# Designing a minibinder for a DUF2634 domain-containing protein

The target was a DUF2634 domain-containing protein from Carboxydocella sp. ULO1, possibly a single domain of the full protein.

Target sequence: IYSTDYGTEIEQALSQKTRRTLEAELERAITESLLADLRTERVTDYAFEWEGDVVKVSFTAVPVIGPPERMEV

Its site combined a strand running from V54 to P63, a helical face bearing L22, L26, A29, I30, S33 and L34, and loop residues including D37, R39, T40, D53 and V64. The binder, 78 residues long, paired its first strand with the target strand and laid its second helix against the helical face.

Starting binder: PEILFNAYIRLVKKEEIEEAKKILEEEEIGGSSHSIEIDENGNIIFVYVEADSSEEFVLELAEKIAKAVIKIFEKLKN

Modelled complex:
């Protein structure tokens, strides 16, 4: 089970799984780091764009307006 | 692998863009292959080029970018 065709199909499937895992880890790492500070209200609009081995990571960090108190309603 | 970060900051006023640029320069987030730009709309664009594709390094860079954004929140007033 060492044929070139077999390895190529497996590598493509693993590569897509690895990309999804990295995207989730990046989203989690960025969100947790930003939300750990009371000045961050939310992190939204995550987008990931791949070109070969280059990943473009986009996100929006929304600051709390005013005091760092939250109002529930 | 190369990594391009776009960090959008809501509510950054146009007059605060120059101050945000100074804050980013003071943070010195990257090594020798970095650039940090703020476009006309207040979007922070981190360009970080690294030959090492370690997942741990990519996550570490993400944390540094998040801390830089927090520094901007801390210094800017809305």
């Amino acid at each position: 089970i060492y044929s070139t065709d077999y390895g190529t199909e497996i590598e493509q499937a693993l590569s897509q799984k690895t990309r999804r895992t990295l995207e989730a880890e990046l989203e989690r790492a960025i969100t947790e780091s930003l939300l750990a500070d009371l000045r961050t209200e939310r992190v939204t609009d995550y987008a990931f764009e791949w070109e070969g081995d280059v990943v473009k990571v986009s996100f929006t960090a929304v600051p709390v307006i005013g005091p760092p108190e939250r109002m529930e309603v | 692998p190369e990594i391009l970060f776009n960090a959008y900051i809501r509510l950054v006023k146009k007059e605060e863009i120059e101050e945000a640029k100074k804050i980013l320069e003071e943070e010195e987030i990257g090594g020798s292959s970095h650039s940090i730009e703020i476009d006309e709309n207040g979007n922070i664009i981190f360009v970080y080029v690294e030959a090492d594709s370690s997942e741990e390094f990519v996550l570490e860079l993400a944390e540094k970018i998040a801390k830089a954004v927090i520094k901007i929140f801390e210094k800017l007033k809305n």

All structures and effects here were computed, not measured, and real binding may differ. Each round was compared with the baseline, the best design up to that point.

## Round 1: F5Q, I70V

Binder F5 rested on target V57, and binder I70 on target L34 and D37. The predicted effect of mutating both was negative. No reliable binding arrangement emerged, possibly because a polar glutamine and a shorter valine offered less hydrophobic surface.

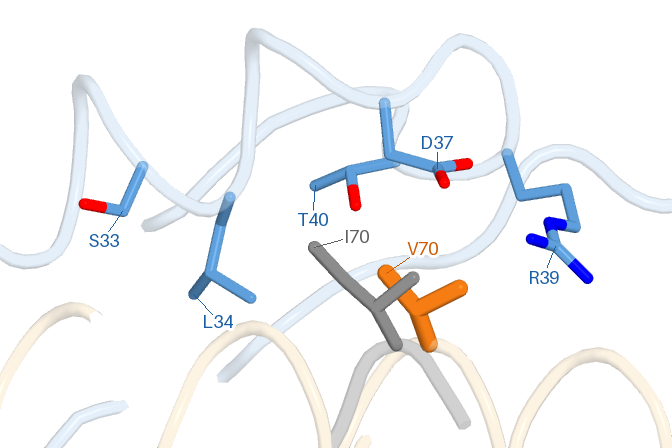
I70V near target L34 and D37, with the old side chain gray, the new one orange and target residues blue. In every panel, a dashed line is a polar contact in that particular model; only those that persist from model to model count as bonds in the text.

## Round 2: Y8F, F73Y, E74K

Binder Y8 paired with the target strand and touched T60. Binder F73 sat among target R39, T40 and A61 through P63, while binder E74 met that same arginine. The predicted effect was strongly negative, and the binder could not be placed with confidence. Burying a hydroxyl, or bringing lysine near arginine, may have been costly.

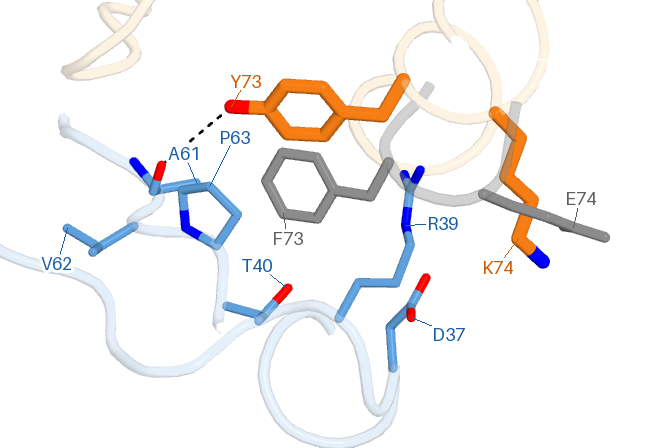
F73Y and E74K near target R39, T40 and P63.

## Round 3: P1L, S32K

Binder P1 grazed target D53, and binder S32 had no lasting contact. The predicted effect was neutral. The new leucine reached target W50, but this peripheral contact apparently added little.

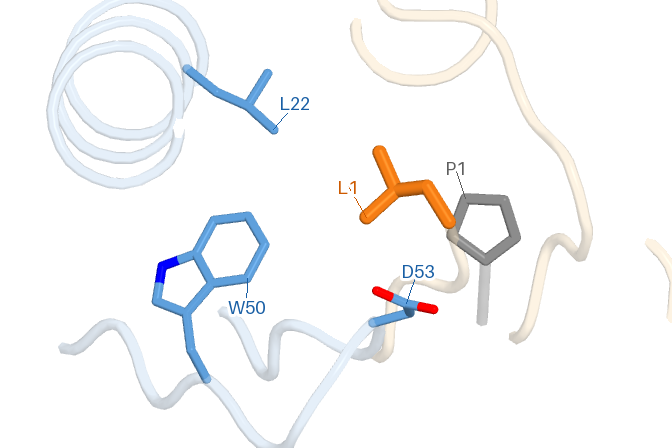
P1L near target W50 and D53.

## Round 4: E55N, F73L

Binder E55 leaned on target L22, while binder F73 occupied its niche between target R39 and P63. This pair had a strongly negative predicted effect. The placement became uncertain, perhaps because leucine could not fill the space of an aromatic ring, although E55N may have contributed.

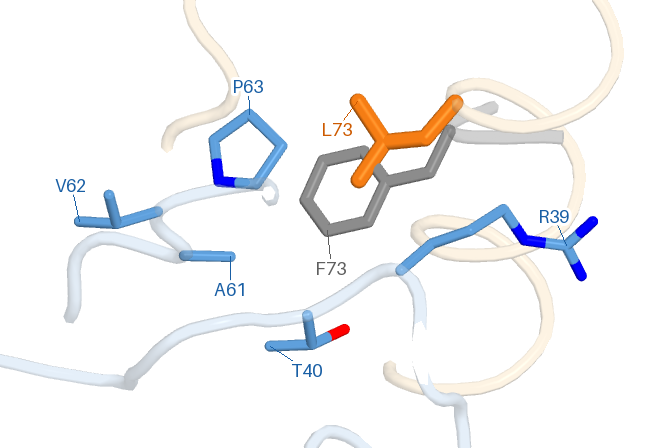
F73L near target R39, T40 and P63.

## Round 5: N6V, V69I, I70L

Binder N6 formed backbone hydrogen bonds with target V57 and F59 and touched S58. Binder V69 and I70 both met target L34, with I70 also reaching D37. The predicted effect was positive, and all three mutations entered the baseline.

Binder V6 kept the pairing and added target K56, binder I69 added target F59 and A61, and binder L70 preserved the earlier contacts. Valine's preference for strands and fuller hydrophobic packing could both have helped.

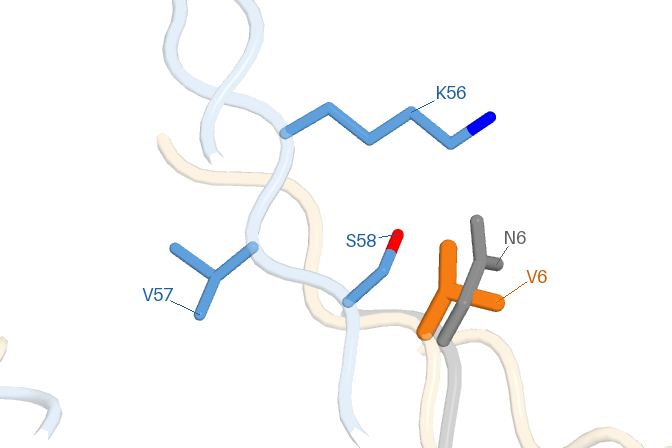
N6V beside target K56, V57 and S58.

## Round 6: P1S, R10P

Binder P1 brushed target D53. Binder R10 bonded to the backbone of target A61 and touched V62 and P63, but lay near positively charged target R42. Here the predicted effect was positive, so both mutations were kept.

Binder P10 gave up the hydrogen bond and nestled against target T60, V62 and P63, while binder I69 lost target A61. With binder S1 still making only a glancing contact, relief of charge repulsion was a plausible explanation.

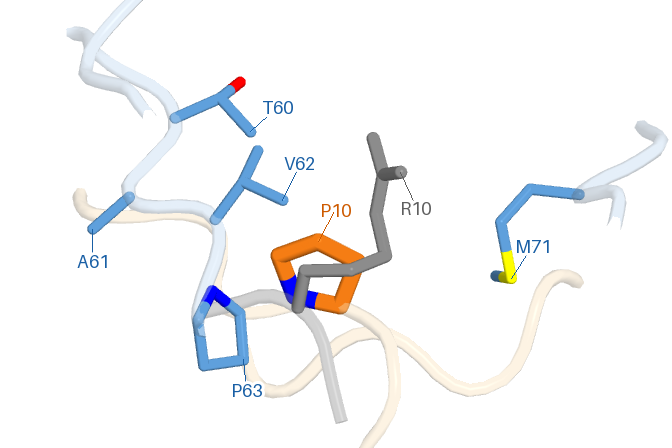
R10P beside target T60, V62 and P63.

## Round 7: F5L, L76M

Binder F5 now bridged target L26, I30 and V57, and binder L76 covered target P63 and I65. The predicted effect was negative. Leucine retained only target V57 and methionine only target P63, suggesting that packing had thinned at both places.

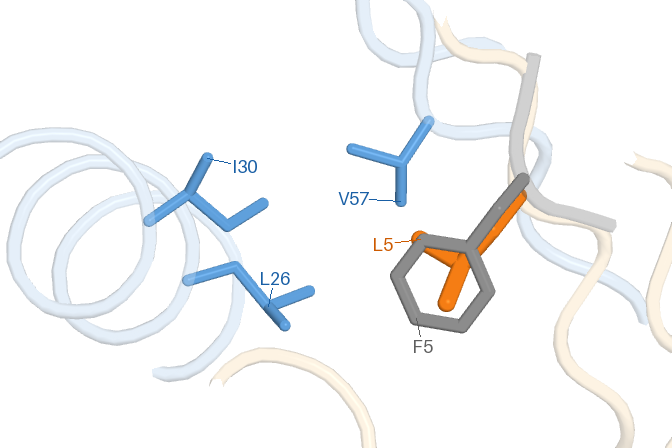
F5L near target L26, I30 and V57.

## Round 8: Y8T, V12L, V58A

Binder Y8 paired with target F59 and A61 and touched T60, binder V58 met target L26, and binder V12 had no steady partner. The predicted effect was negligible. Threonine preserved the strand contacts, suggesting the ring was dispensable, while alanine only skimmed target L26.

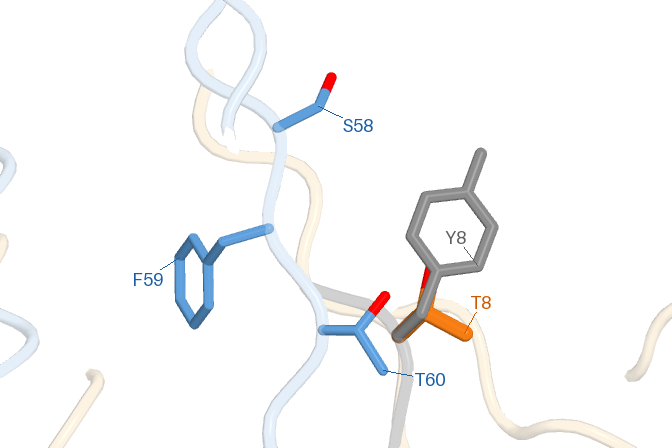
Y8T beside target S58, F59 and T60.

## Round 9: A62L, L76F

Binder A62 faced target I30, and binder L76 lay on target P63 and I65. Enlarging both had a strongly negative predicted effect.

Binder L62 added target A29, but binder F76 lost its partners, and binder I3 and V58 lost target V57 and L26, respectively. The extra bulk may have disturbed the fit. A new salt bridge from binder E74 to target R39 did not compensate.

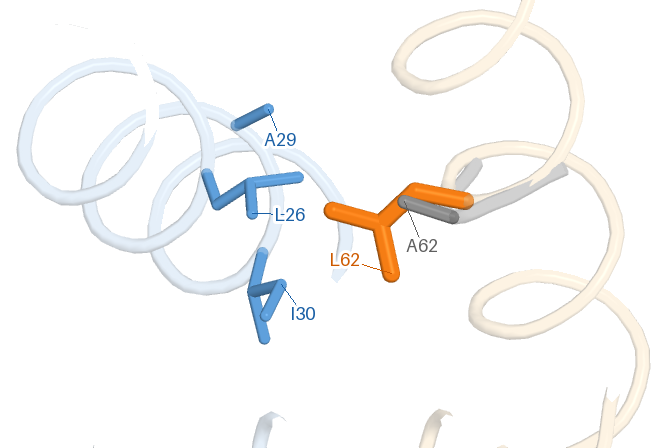
A62L near target L26, A29 and I30.

## Round 10: E2G, A7V, Y8T

Binder E2, A7 and Y8 lay along the paired strand, touching target V54, F59 and T60, respectively. The predicted effect was essentially nil. Glycine lost its contact with target V54, and binder I3 replaced binder F5 against target L26. The backbone bonds survived, which may explain the tolerance.

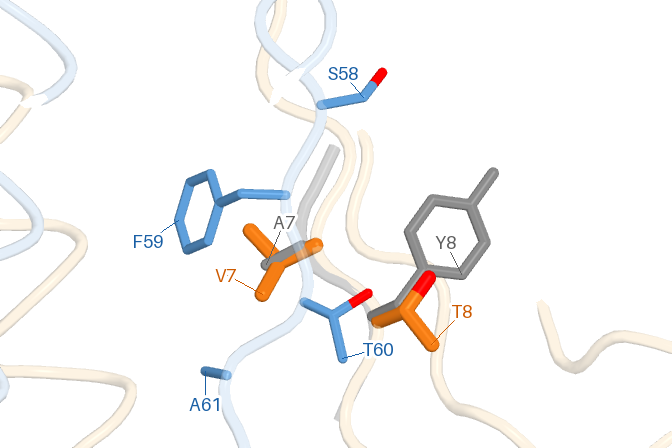
Y8T and A7V beside target F59, T60 and A61.

## Round 11: E63Y, A66G, L70M

In the binder helix, E63 grazed target A29 and S33, A66 sat on target L34, and L70 met target L34 and D37. The predicted effect came out negative. Methionine kept both partners, but tyrosine and glycine made only faint contacts. Glycine may have loosened the helix as well as removing a useful methyl group.

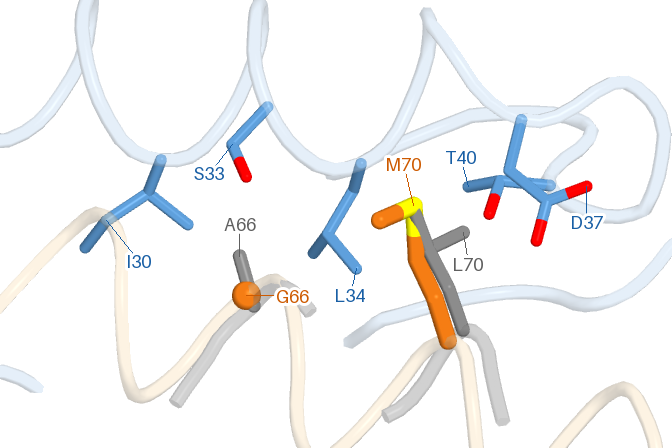
L70M and A66G near target S33, L34 and D37.

## Round 12: F5Y, L70Y

Binder F5 touched target L26, I30 and V57, and binder L70 touched target L34 and D37. Two tyrosines gave a negative predicted effect. The binder shifted, its Y5 losing target V57 and its Y70 merely brushing target R39. These larger, hydroxyl-bearing side chains probably fitted poorly.

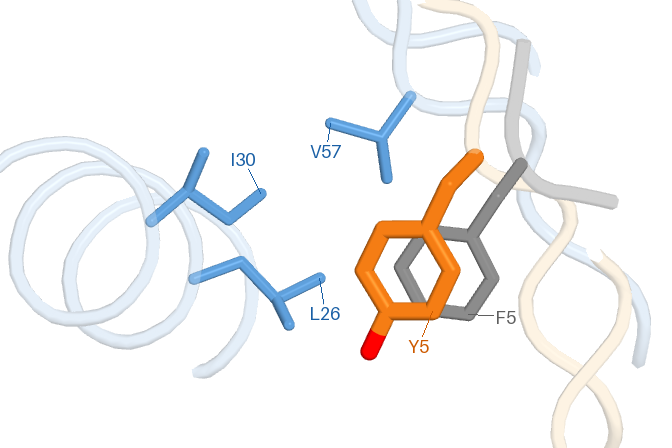
F5Y near target L26, I30 and V57.

## Round 13: E2G, A7V, I65V

Binder E2 paired with target D53 and V55 and touched V54, binder A7 met target F59, and binder I65 had no regular contact. The predicted effect was positive, making this the new baseline.

The pairing held, and binder S1 gained a backbone hydrogen bond and closer contact with target D53, although a few contacts disappeared elsewhere. Glycine may have let the terminus settle. Yet E2G and A7V had been neutral alongside Y8T, so the contacts did not fully explain the gain.

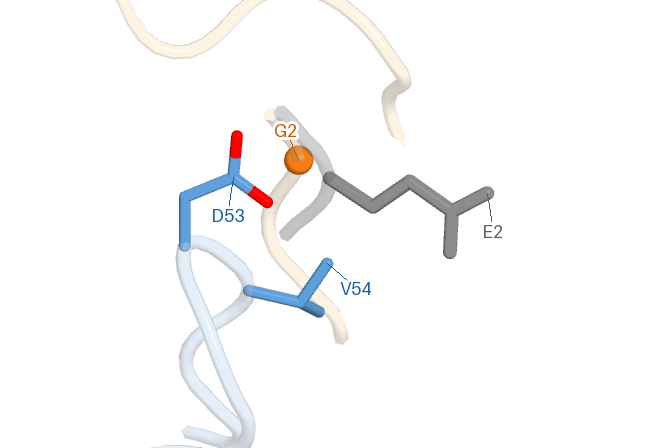
E2G beside target D53 and V54.

## Round 14: E55P, I69V, K77N

Binder E55 now lacked a steady partner, binder I69 touched target L34 and F59, and binder K77 bonded to the backbone of target V64. The predicted effect was neutral. Asparagine kept that bond and proline reached target L22, while valine lost target F59. Small gains and losses may have cancelled.

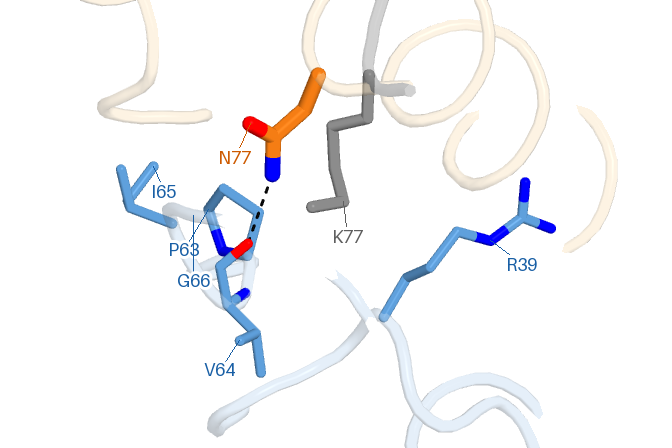
K77N near target P63, V64 and I65.

## Round 15: F5W, Y8T

Binder F5 spanned target L26, I30 and V57, while binder Y8 lay on target T60. The predicted effect proved negative. Tryptophan traded target L26 for F59, binder S1 lost its hydrogen bond, and binder L11 left target P63. Since Y8T had appeared in neutral rounds, the larger ring was the likelier cause.

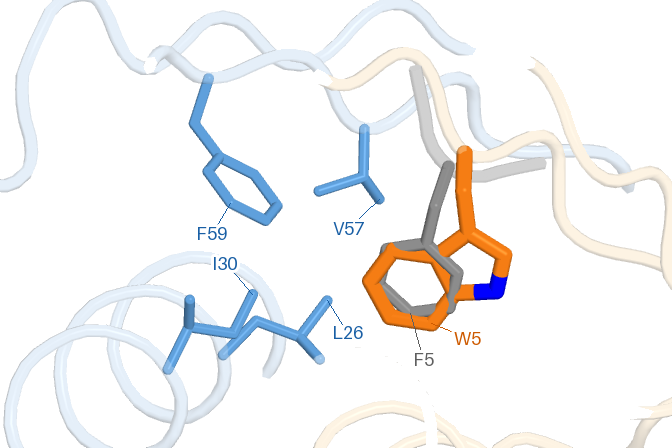
F5W among target L26, I30, V57 and F59.

## Round 16: S1H, G2I

Binder S1 bonded to target D53, and binder G2 paired with target D53 and V55. These mutations had a negative predicted effect. Isoleucine gained target V54, but histidine only skimmed target W50 and D53. Losing the terminal hydrogen bond may have outweighed the added packing.

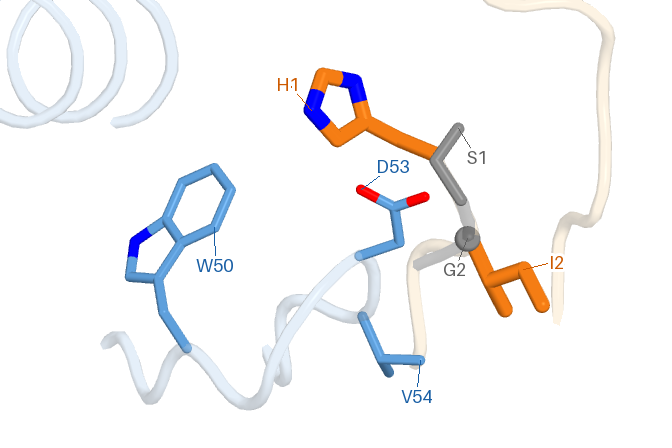
G2I and S1H near target W50, D53 and V54.

## Round 17: L11I, L59T, K77E

Binder L11 rested on target P63, binder L59 grazed target A29, and binder K77 bonded to target V64. Together, the predicted effect was negative. Isoleucine and threonine made no stable contacts, and glutamate exchanged the hydrogen bond for a salt bridge with target R39. That charge pair apparently could not offset the losses.

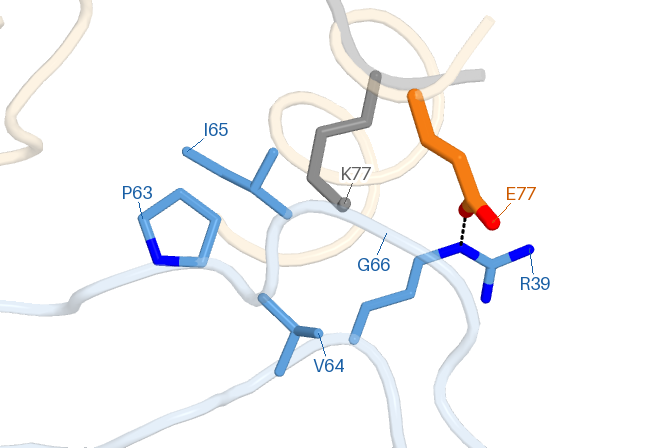
K77E near target R39 and V64.

## Round 18: F5L, I9K, P10Q

Binder F5 touched target L26, I30 and V57, binder I9 met target P63, and binder P10 met target T60 and V62. The predicted effect was strongly negative, leaving no dependable model of the complex. Shrinking one hydrophobic side chain and making two others polar probably removed too much packing.

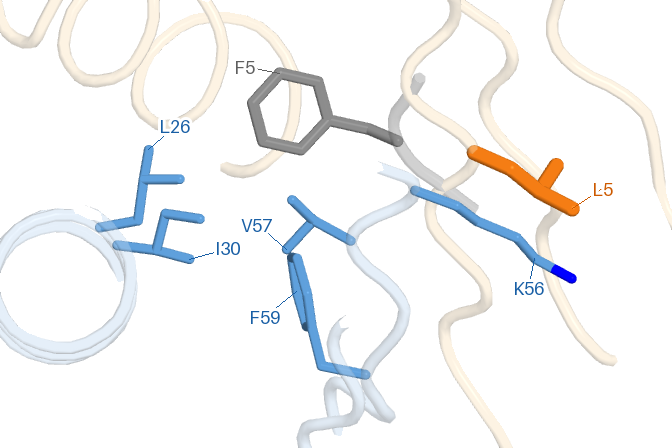
F5L laid onto the earlier design's pose, near target L26, I30 and V57.

## Round 19: L59S, L70R, K77L

Binder L59 brushed target A29, binder L70 touched target L34 and D37, and binder K77 bonded to target V64. Overall, the predicted effect was neutral. Arginine lost target L34 but kept D37 and bonded to the backbone of S33. Leucine moved to target R39, and serine had no steady partner. The new contacts may have balanced the lost ones.

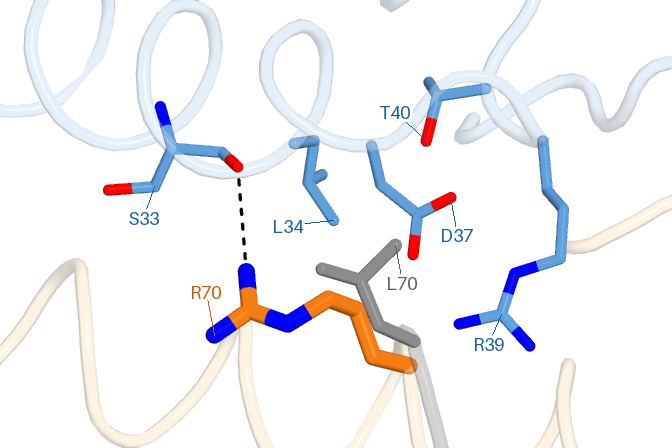
L70R near target S33, L34 and D37.

## The final design

The best design came from round 13 and carried P1S, E2G, N6V, A7V, R10P, I65V, V69I and I70L. It was predicted to be far better than the start, with a confidently modelled interface.

Final binder: SGILFVVYIPLVKKEEIEEAKKILEEEEIGGSSHSIEIDENGNIIFVYVEADSSEEFVLELAEKVAKAILKIFEKLKN

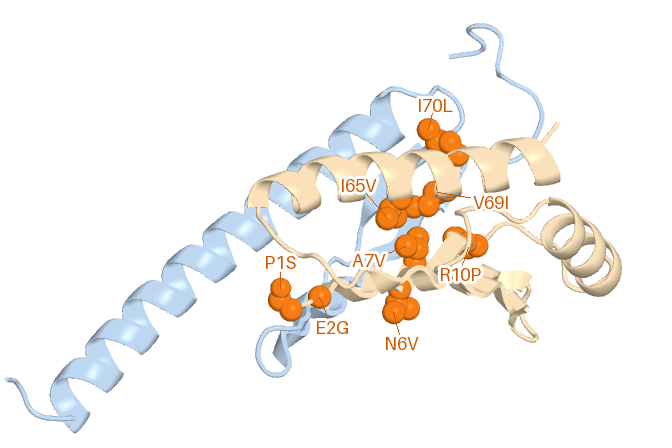
The whole final complex, with the target pale blue, the binder pale orange and side chains that differ from the start as orange spheres.

## What this target wants

The predictions favored a binder strand paired along target D53 to A61, with small residues at binder positions 1 and 2, valine at 6 and 7, and nonpolar I9, P10 and L11 near target V62 and P63. Position 8 accepted tyrosine or threonine.

They also favored phenylalanine at binder position 5, against target L26, I30 and V57, and at 73, between target R39 and P63. Every variant replacing either fared worse, although other mutations always came along. The binder helix was best modelled with alanine at 62 and 66 and aliphatic residues at 69 and 70 near target L34, though 70 also tolerated arginine.

The predictions argued against bulk at binder position 62, glycine at 66, tyrosine at 70, positive charge near target R42, and giving up packing for a salt bridge to target R39.